Substitutions in an antibody Fv directed at flagellar protein FlbD

The target was FlbD, a flagellar protein from Actinomycetes, represented by this sequence: MILVTRLNGPAFALNPDLVERADCTPDTVITLVDGTKYVIAESVPEFIELVRTYRASLISAAQRMEPTPEPVFDDDPDSDSADVTNVVPLHRKER

The site combined loops with neighbouring strand and helix residues. The binder was an antibody Fv that began as follows: VH: EVQLVESGGGLVQPGGSLKLSCAASGFTFSDYNMNWVRQAPGKGLEWVARINIEDLDLDTYYADSVKDRFTISRDDSKNTAYLQMNNLKTEDTAVYYCARNDHESQAYAAYWGQGTLVTVSS VL: QTVVTQEPSLTVSPGGTVTLTCGSSTGAITENNSVNWVQQKPGQAPRGLIGSTSIRVSGTPARFSGSLLGGKAALTLSGVQPEDEAEYYCLLRDRPDLVFGGGTKLTVL

Modelled complex:
């Protein structure tokens, strides 16, 4: 969700995954995939930056979470001595 | 080419009413937002009102100085924008221009008419 | 109420460079203000020059450029011509209103 501002109204949370396009009319018009339209105060470039920043922040936040090892179903029966810790991600499969 | 022709100006007493028209040609009128801008004699430009296209619910916006006295409207079948002016005051004396936005430059007021004079005097 | 401030007058020699500025009483100007520049020559109707801070309207000479500078909007004329003598207005969107500056009278001497 990103926070955008109605041109003549309050801010609201918008799901950027439902946005089909943004147009400059010159006011910024957001068209959702279902055809719903909003007129917002942010410029088209600022709207793009809000979406980019939001998606980047999700990636950054996920990287700060404690690592969950990828579910690797290793069919190799000899996995005990090759159990290099997952704290070095490039060496998960050290053998 | 883009042409905008304002009409309906004239002399009116304070408290009176006028309705201005802006006849448009040379473009698809229904695709463009429209503005009224005024210029008092010897003064600068003052934005008055704007109206969106039907696809944006014909939303309207007004300067505080004219809110509740002026009404902007449009008739896309006639390629015409209107400004209904009620309860006119002497400070409303000005040349009134209509102006069209521009999609490429994203300007609010790119193309202008020649204006129509409104004089409010007792 | 938002007040938009421009230099009252500026003078430039033909071929020179001049920068007109536009400031807002409410704070720094950003892309969300969608700054326009409008030219009005004596006895004529206005014409749009620039929209969205920096994008020229069709027919605007390349010597006109728009930008944001130090919290203000700027219109820069490079290689000024005698026919550029005019009054120049900036126009800001101040949600949802549009607000003109007082205008800058540019004299070309």
């Amino acid at each position: 969700m990103i926070l955008v501002t109605r041109l003549n109204g309050p801010a609201f949370a918008l799901n950027p995954d439902l946005v089909e396009r943004a147009d400059c009319t010159p006011d910024t018009v957001i068209t959702l995939v279902d055809g719903t339209k909003y007129v917002i105060a942010e410029s088209v470039p600022e709207f793009i930056e809000l979406v980019r920043t939001y998606r980047a922040s999700l990636i950054s936040a996920a990287q700060r979470m404690e690592p969950t090892p990828e579910p690797v179903f290793d069919d190799d029966p000899d996995s005990d001595s090759a159990d290099v810790t997952n704290v070095v991600p490039l060496h998960r499969k050290e053998r | 080419e883009v042409q905008l022709v304002e009409s309906g100006g004239g002399l009116v007493q304070p408290g009176g009413s006028l309705k201005l028209s802006c006849a448009a040609s040379g473009f698809t009128f229904s695709d463009y937002n429209m503005n009224w801008v005024r210029q008092a004699p010897g003064k600068g430009l003052e934005w008055v009102a704007r109206i969106n296209i039907e696809d944006l619910d014909l939303d309207t916006y007004y300067a505080d100085s004219v809110k509740d006295r002026f009404t902007i409207s449009r008739d896309d079948s006639k390629n015409t924008a209107y400004l209904q002016m009620n309860n006119l005051k002497t400070e409303d004396t000005a040349v009134y221009y209509c102006a069209r936005n521009d999609h490429e430059s994203q300007a609010y007021a790119a193309y202008w008419g020649q204006g129509t004079l409104v004089t409010v005097s007792s | 109420q938002t007040v938009v401030t421009q230099e009252p007058s500026l003078t430039v020699s033909p071929g020179g460079t001049v920068t007109l500025t536009c400031g807002s009483s409410t704070g720094a100007i950003t892309e969300n203000n969608s700054v326009n520049w409008v030219q009005q020559k004596p006895g004529q109707a206005p014409r749009g020059l620039i929209g969205s801070t920096s994008i020229r309207v069709s027919g605007t000479p390349a010597r006109f450029s728009g930008s944001l500078l130090g919290g203000k909007a700027a219109l820069t004329l490079s290689g000024v011509q005698p026919e550029d003598e005019a009054e120049y207005y900036c126009l800001l969107r101040d949600r949802p209103d549009l607000v003109f500056g007082g205008g800058t009278k540019l004299t070309v001497l």

Binder residues carry the prefix H: or L: for the heavy or light chain, and unprefixed residues belong to the target. Numbering is sequential along each chain and follows no antibody scheme. Every structure and binding effect described here was computed, not measured. Each variant was compared with its parent sequence, the best design at that point.

The first substitution, H:Arg50Phe, removed a CDR-H2 arginine that formed a salt bridge with target loop residue Asp27. Introduced into this binder, it was a predicted setback for binding and was discarded. The variant could not be placed reliably on the target, but phenylalanine has no charge to offer a carboxylate, so losing the salt bridge was the likely cost.

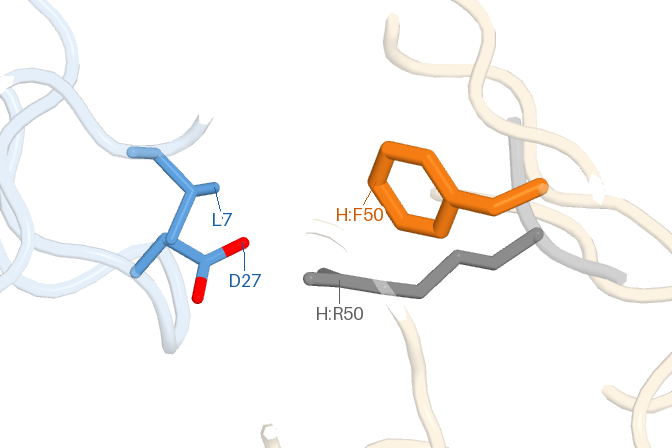
H:Arg50Phe is shown near Leu7 and Asp27, with the old side chain in gray, the new one in orange and target residues in blue. In every panel, a dashed line is a polar contact in that particular model; the discussion ignores those that don't recur across predictions.

In CDR-L3, L:Pro96Gln replaced a proline that rested against target loop residues Leu7 and Asn8. The complex was predicted to hold together less tightly than that of the parent sequence, which was retained. Its geometry was uncertain, although a long polar side chain may have fitted poorly where the compact ring had been.

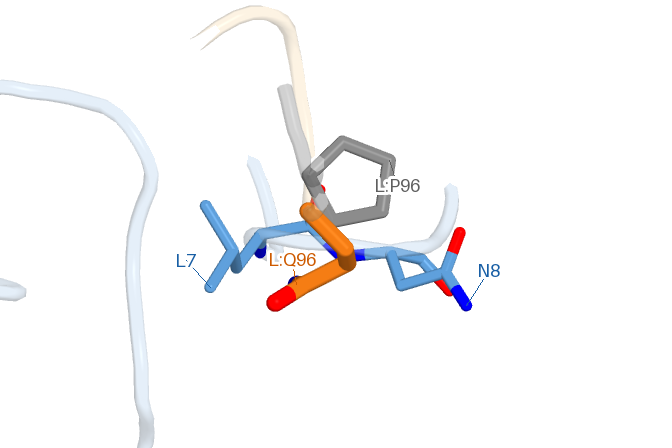
L:Pro96Gln is overlaid on the parent pose beside target Leu7 and Asn8.

L:Pro96Asn put a shorter amide in place of the same proline beside Leu7 and Asn8. Against the parent sequence, this variant lost on predicted affinity and was dropped. Again no dependable arrangement emerged. Since shortening the side chain had not restored the fit, the amide itself may have been unsuitable next to the leucine.

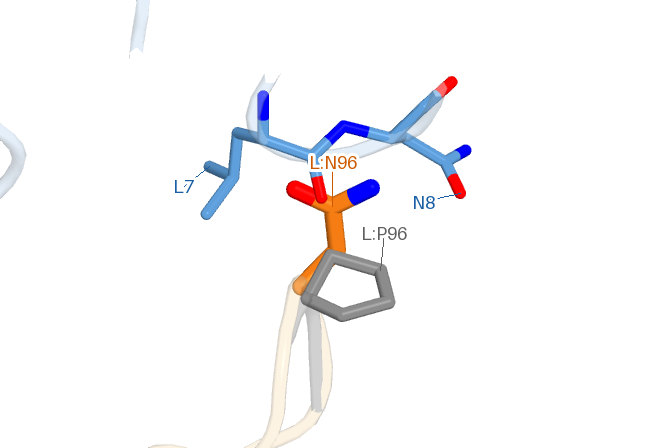
L:Pro96Asn is superimposed on the parent pose, with target Leu7 and Asn8 drawn.

H:Asp55Arg and H:Leu56Phe were made together in CDR-H2, where the aspartate grazed target Lys37 and the leucine lay against Val29. The binder was now expected to bind much less readily, and neither change was kept. The new contacts could not be assigned with confidence. Repulsion between arginine and Lys37, or crowding by the aromatic ring, could have contributed, but their effects were inseparable.

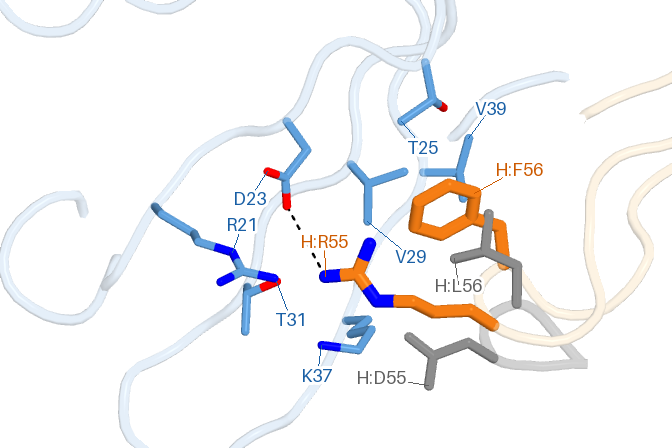
H:Asp55Arg and H:Leu56Phe appear among target residues including Val29, Lys37 and Val39.

L:Arg93Val removed a CDR-L3 arginine that contacted Leu7 and Ala41, formed a salt bridge with Asp27 and hydrogen-bonded to the Ala41 backbone. With this substitution, the modelled affinity fell, so the arginine stayed. The variant's placement was unresolved, but a short, nonpolar valine presumably lacked both the reach and the hydrogen-bond donors for these interactions.

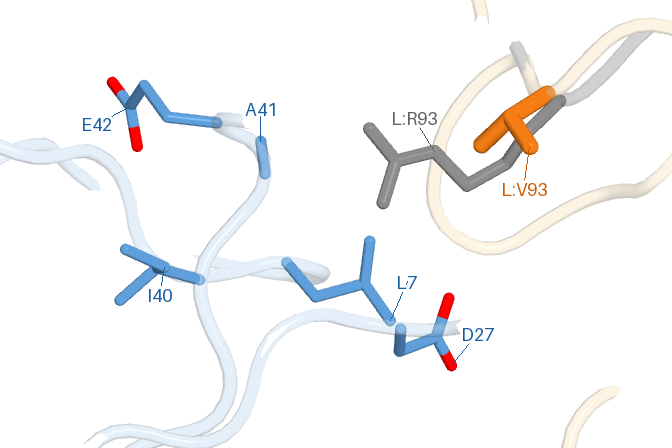
L:Arg93Val is laid onto the parent pose near target Leu7, Asp27 and Ala41.

L:Pro96Ala returned to the proline that touched Leu7 and Asn8. The predicted effect on affinity was beneficial, and the variant became the parent sequence. Alanine kept the contact with Leu7 but not with Asn8, while H:Gln106 gained one with target Pro26. Taken with the two amides, this suggested a preference for a small nonpolar side chain, perhaps helped by freeing the backbone from the proline ring.

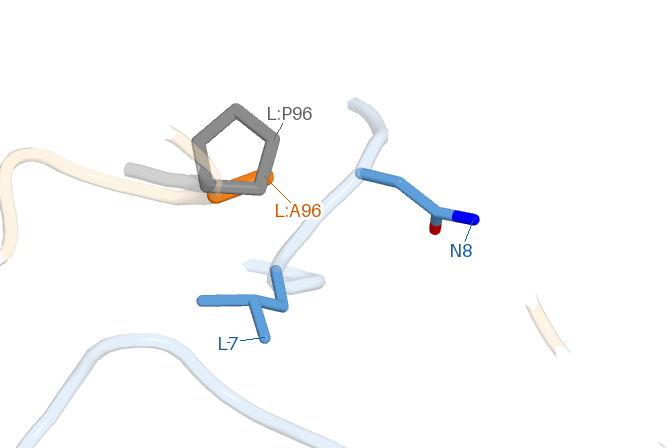
L:Pro96Ala is shown beside target Leu7 and Asn8.

H:Asn52Leu altered a CDR-H2 residue that only brushed Asp27. Introduced into the new parent, it was a predicted improvement for binding and was carried forward. The leucine settled against Val39 on a target strand, and this hydrophobic contact was a plausible source of the gain. Elsewhere, L:Asn32 in CDR-L1 gained packing against Glu46 and lost its hydrogen bond to the Ser43 backbone, and H:Gln106 left Pro26.

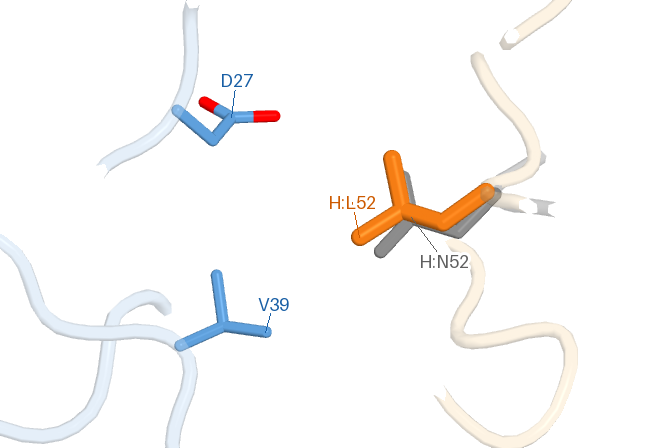
H:Asn52Leu is drawn with target Asp27 and Val39.

H:Asn101Gly and H:Tyr108Gln were combined in CDR-H3. Both original residues lay against Pro26, with the asparagine hydrogen-bonded to the Thr25 backbone and the tyrosine to Asp27. The variant was computed to bind far less tightly than the parent sequence and was set aside. Glutamine still bonded to Asp27, but neither new residue packed appreciably against Pro26, and CDR-H2 lost contacts with Lys37 and Val39. Uncovering the proline probably outweighed new contacts made elsewhere with Thr25 and Asp27, though the share of each substitution was unknown.

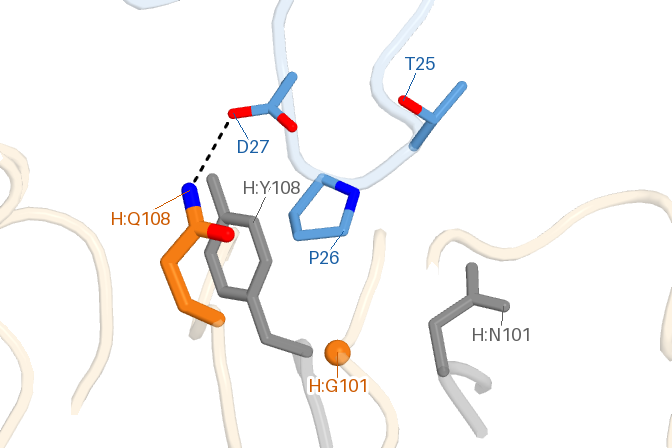
H:Asn101Gly and H:Tyr108Gln are shown with target Thr25, Pro26 and Asp27.

H:Tyr108Asn changed only the tyrosine, which covered Pro26 and Asp27 and bonded to the latter. Against the parent sequence, it lost heavily on predicted affinity and was rejected. Asparagine touched Pro26 but no longer engaged Asp27, and hydrogen bonds from H:Asn33 and L:Arg93 to the target backbone also disappeared. The position seemed to need both the broad ring and the polar tip of tyrosine, since each amide had preserved only part of its role.

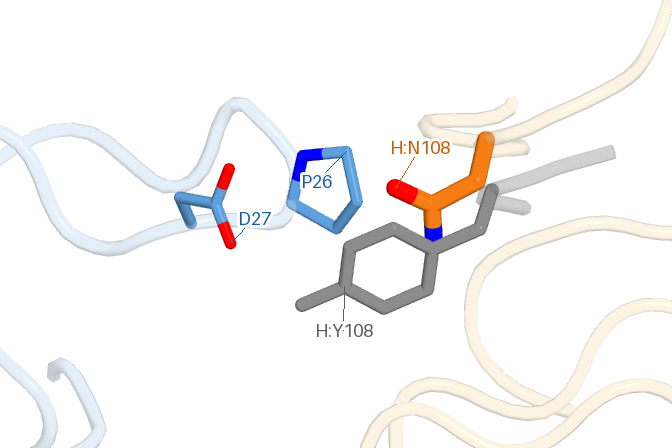
H:Tyr108Asn appears next to target Pro26 and Asp27.

H:Ile53Ser was paired with H:Asn101Asp. The CDR-H2 isoleucine had no consistent target contact, whereas the asparagine met Pro26 and the Thr25 backbone. The binder was now predicted to bind more readily, and both substitutions entered the parent sequence. Serine likewise made no lasting contact, and aspartate remained on Pro26, close to the like charge of Asp27. H:His103 gained packing against Thr25 and L:Arg93 against Ala41, and the L:Ala96 backbone bonded to Asn8, while H:Asn33 lost its bond to Thr25 and H:Leu52 left Val39. These mixed changes did not clearly explain the gain, and neither substitution could be credited alone.

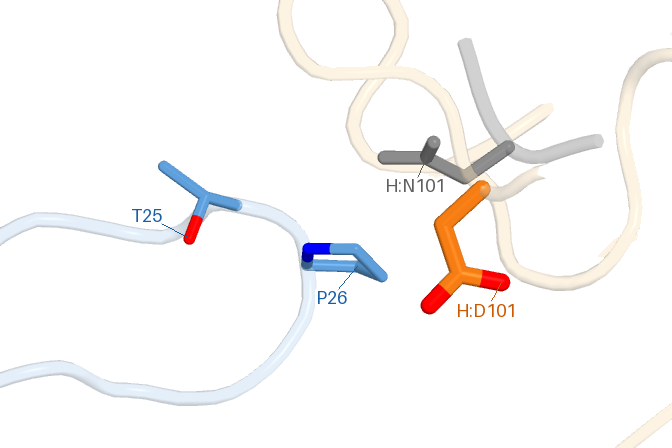
H:Asn101Asp is shown with target Thr25 and Pro26.

H:Asp101Phe replaced that aspartate, on Pro26 and near Asp27, with an aromatic residue. With this change, the computed affinity fell sharply, and the aspartate was kept. The ring lay against Thr25 and Pro26, but H:His103 lost contact with Thr25, H:Asp55 with Lys37 and L:Asn32 its packing against Glu46. Its bulk may have unsettled the wider interface.

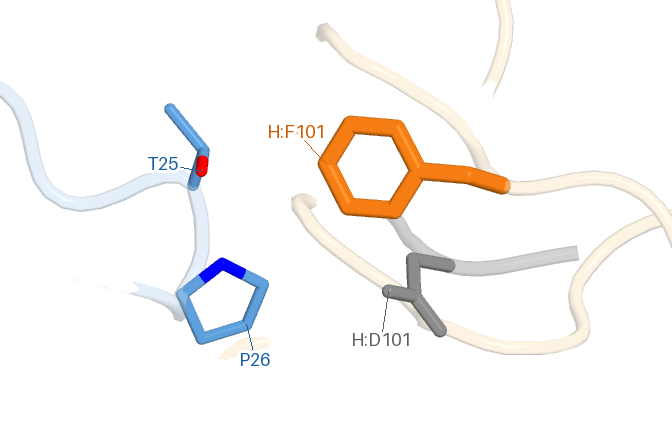
H:Asp101Phe is drawn beside target Thr25 and Pro26.

H:Asp101Gly instead removed the side chain that rested on Pro26. The expected effect on affinity was detrimental, leaving the parent sequence unchanged. Glycine made no stable target contact, although H:Asn33 regained its bond to Thr25 and H:Leu52 returned to Val39. Modest packing against the proline apparently mattered more than relief from the neighbouring negative charge.

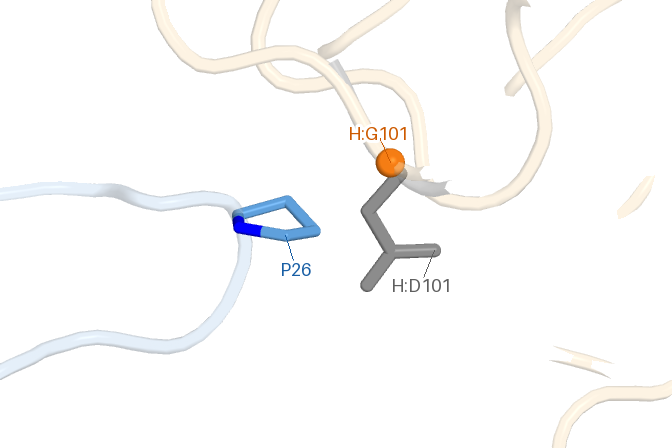
H:Asp101Gly is shown near target Pro26.

H:Tyr108Met and L:Asn32Tyr altered both chains. The heavy-chain tyrosine had engaged Pro26 and Asp27, while the light-chain asparagine had bonded to Ser43 and lain against it and Glu46. Introduced together, they were a large predicted setback for binding and were not adopted. Methionine retained only the Pro26 contact. L:Tyr32 bonded to Ser43 through its backbone and spread over Pro45, Glu46 and Glu49. Losing the hydrogen bond to Asp27 echoed H:Tyr108Asn and was a likely cause, but a cost from the light-chain change could not be excluded.

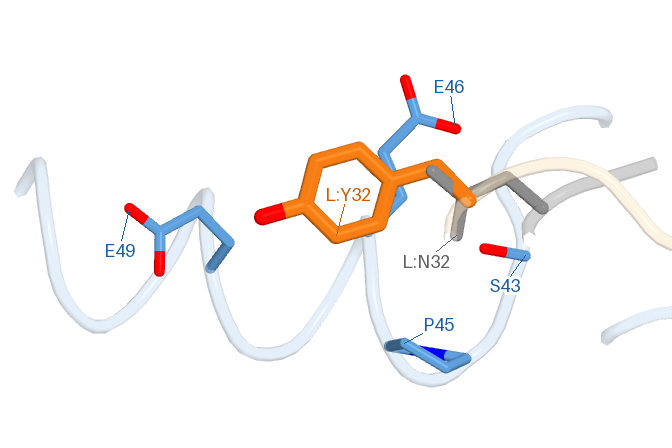
L:Asn32Tyr appears with target Ser43, Pro45, Glu46 and Glu49.

H:Ala107Ser added a hydroxyl to a CDR-H3 residue that scarcely reached Pro26. The variant was modelled to bind about as tightly as the parent sequence, which stayed in place. Serine made the same marginal contact, suggesting that a small change was tolerated at this edge of the interface.

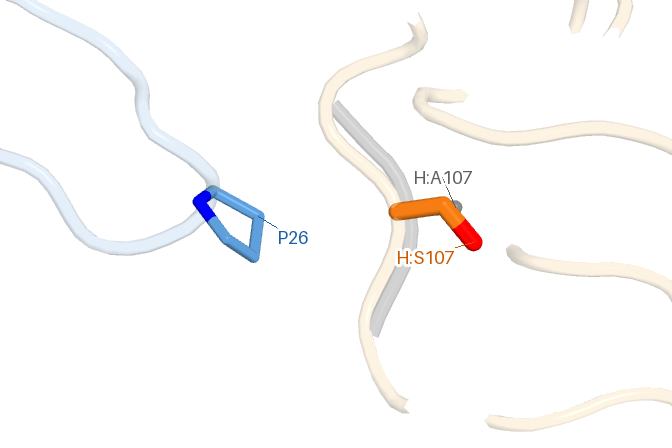
H:Ala107Ser is drawn near target Pro26.

H:Arg50Tyr and H:Ala107Glu replaced the arginine paired with Asp27 and the alanine that skimmed Pro26. Against the parent sequence, the variant lost by a wide margin on predicted affinity and was discarded. Tyrosine contacted and hydrogen-bonded to Asp27, and L:Arg93 formed a salt bridge with it, but H:Tyr108 no longer packed against it. Glutamate remained peripheral. Removing a positive charge and adding a negative one near this acidic loop was probably unfavourable, although the two effects were not isolated.

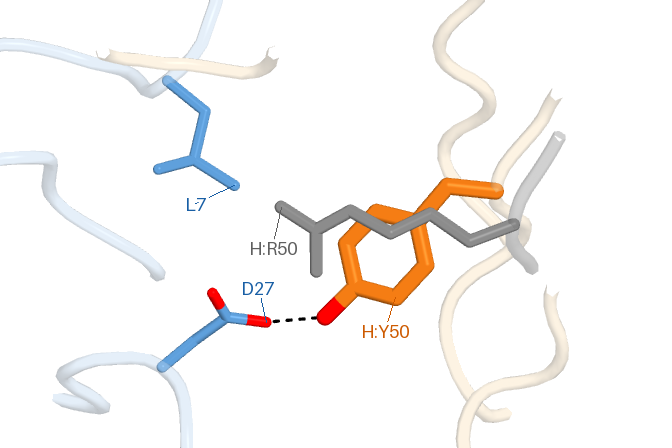
H:Arg50Tyr is shown with target Leu7 and Asp27.

The best design overall carried H:Asn52Leu, H:Ile53Ser, H:Asn101Asp and L:Pro96Ala. It was predicted to bind far better than the starting Fv, and its interface was modelled with confidence. Its sequence was: VH: EVQLVESGGGLVQPGGSLKLSCAASGFTFSDYNMNWVRQAPGKGLEWVARILSEDLDLDTYYADSVKDRFTISRDDSKNTAYLQMNNLKTEDTAVYYCARDDHESQAYAAYWGQGTLVTVSS VL: QTVVTQEPSLTVSPGGTVTLTCGSSTGAITENNSVNWVQQKPGQAPRGLIGSTSIRVSGTPARFSGSLLGGKAALTLSGVQPEDEAEYYCLLRDRADLVFGGGTKLTVL

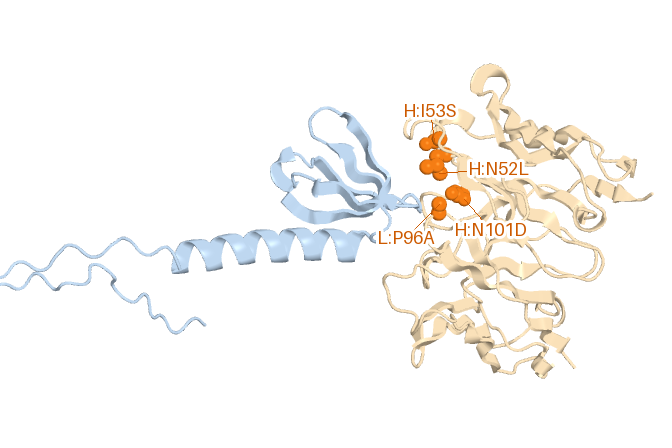
The whole final complex is shown with the target in pale blue, the binder in pale orange and the side chains that differ from the start as orange spheres.

The predictions favoured a binder centred on target Pro26 and Asp27, with H:Arg50 supplying a positive charge and H:Tyr108 an aromatic surface and a hydrogen bond. Beside them, H:101 suited a medium-sized side chain, best seen as aspartate in the company of H:Ser53. Around Leu7, Asn8 and Ala41, they favoured the long, hydrogen-bonding L:Arg93 and a small nonpolar residue at L:96. The target strands were met by H:Asp55 at Lys37 and H:Leu56 across Val29, Lys37 and Val39. Leucine was also preferred at H:52, although its Val39 contact did not persist. The predictions argued against aromatic replacements for H:Arg50, valine at L:93, amides at L:96, glycine or phenylalanine at H:101, replacing H:Tyr108, and combining a positive charge at H:55 with a ring at H:56.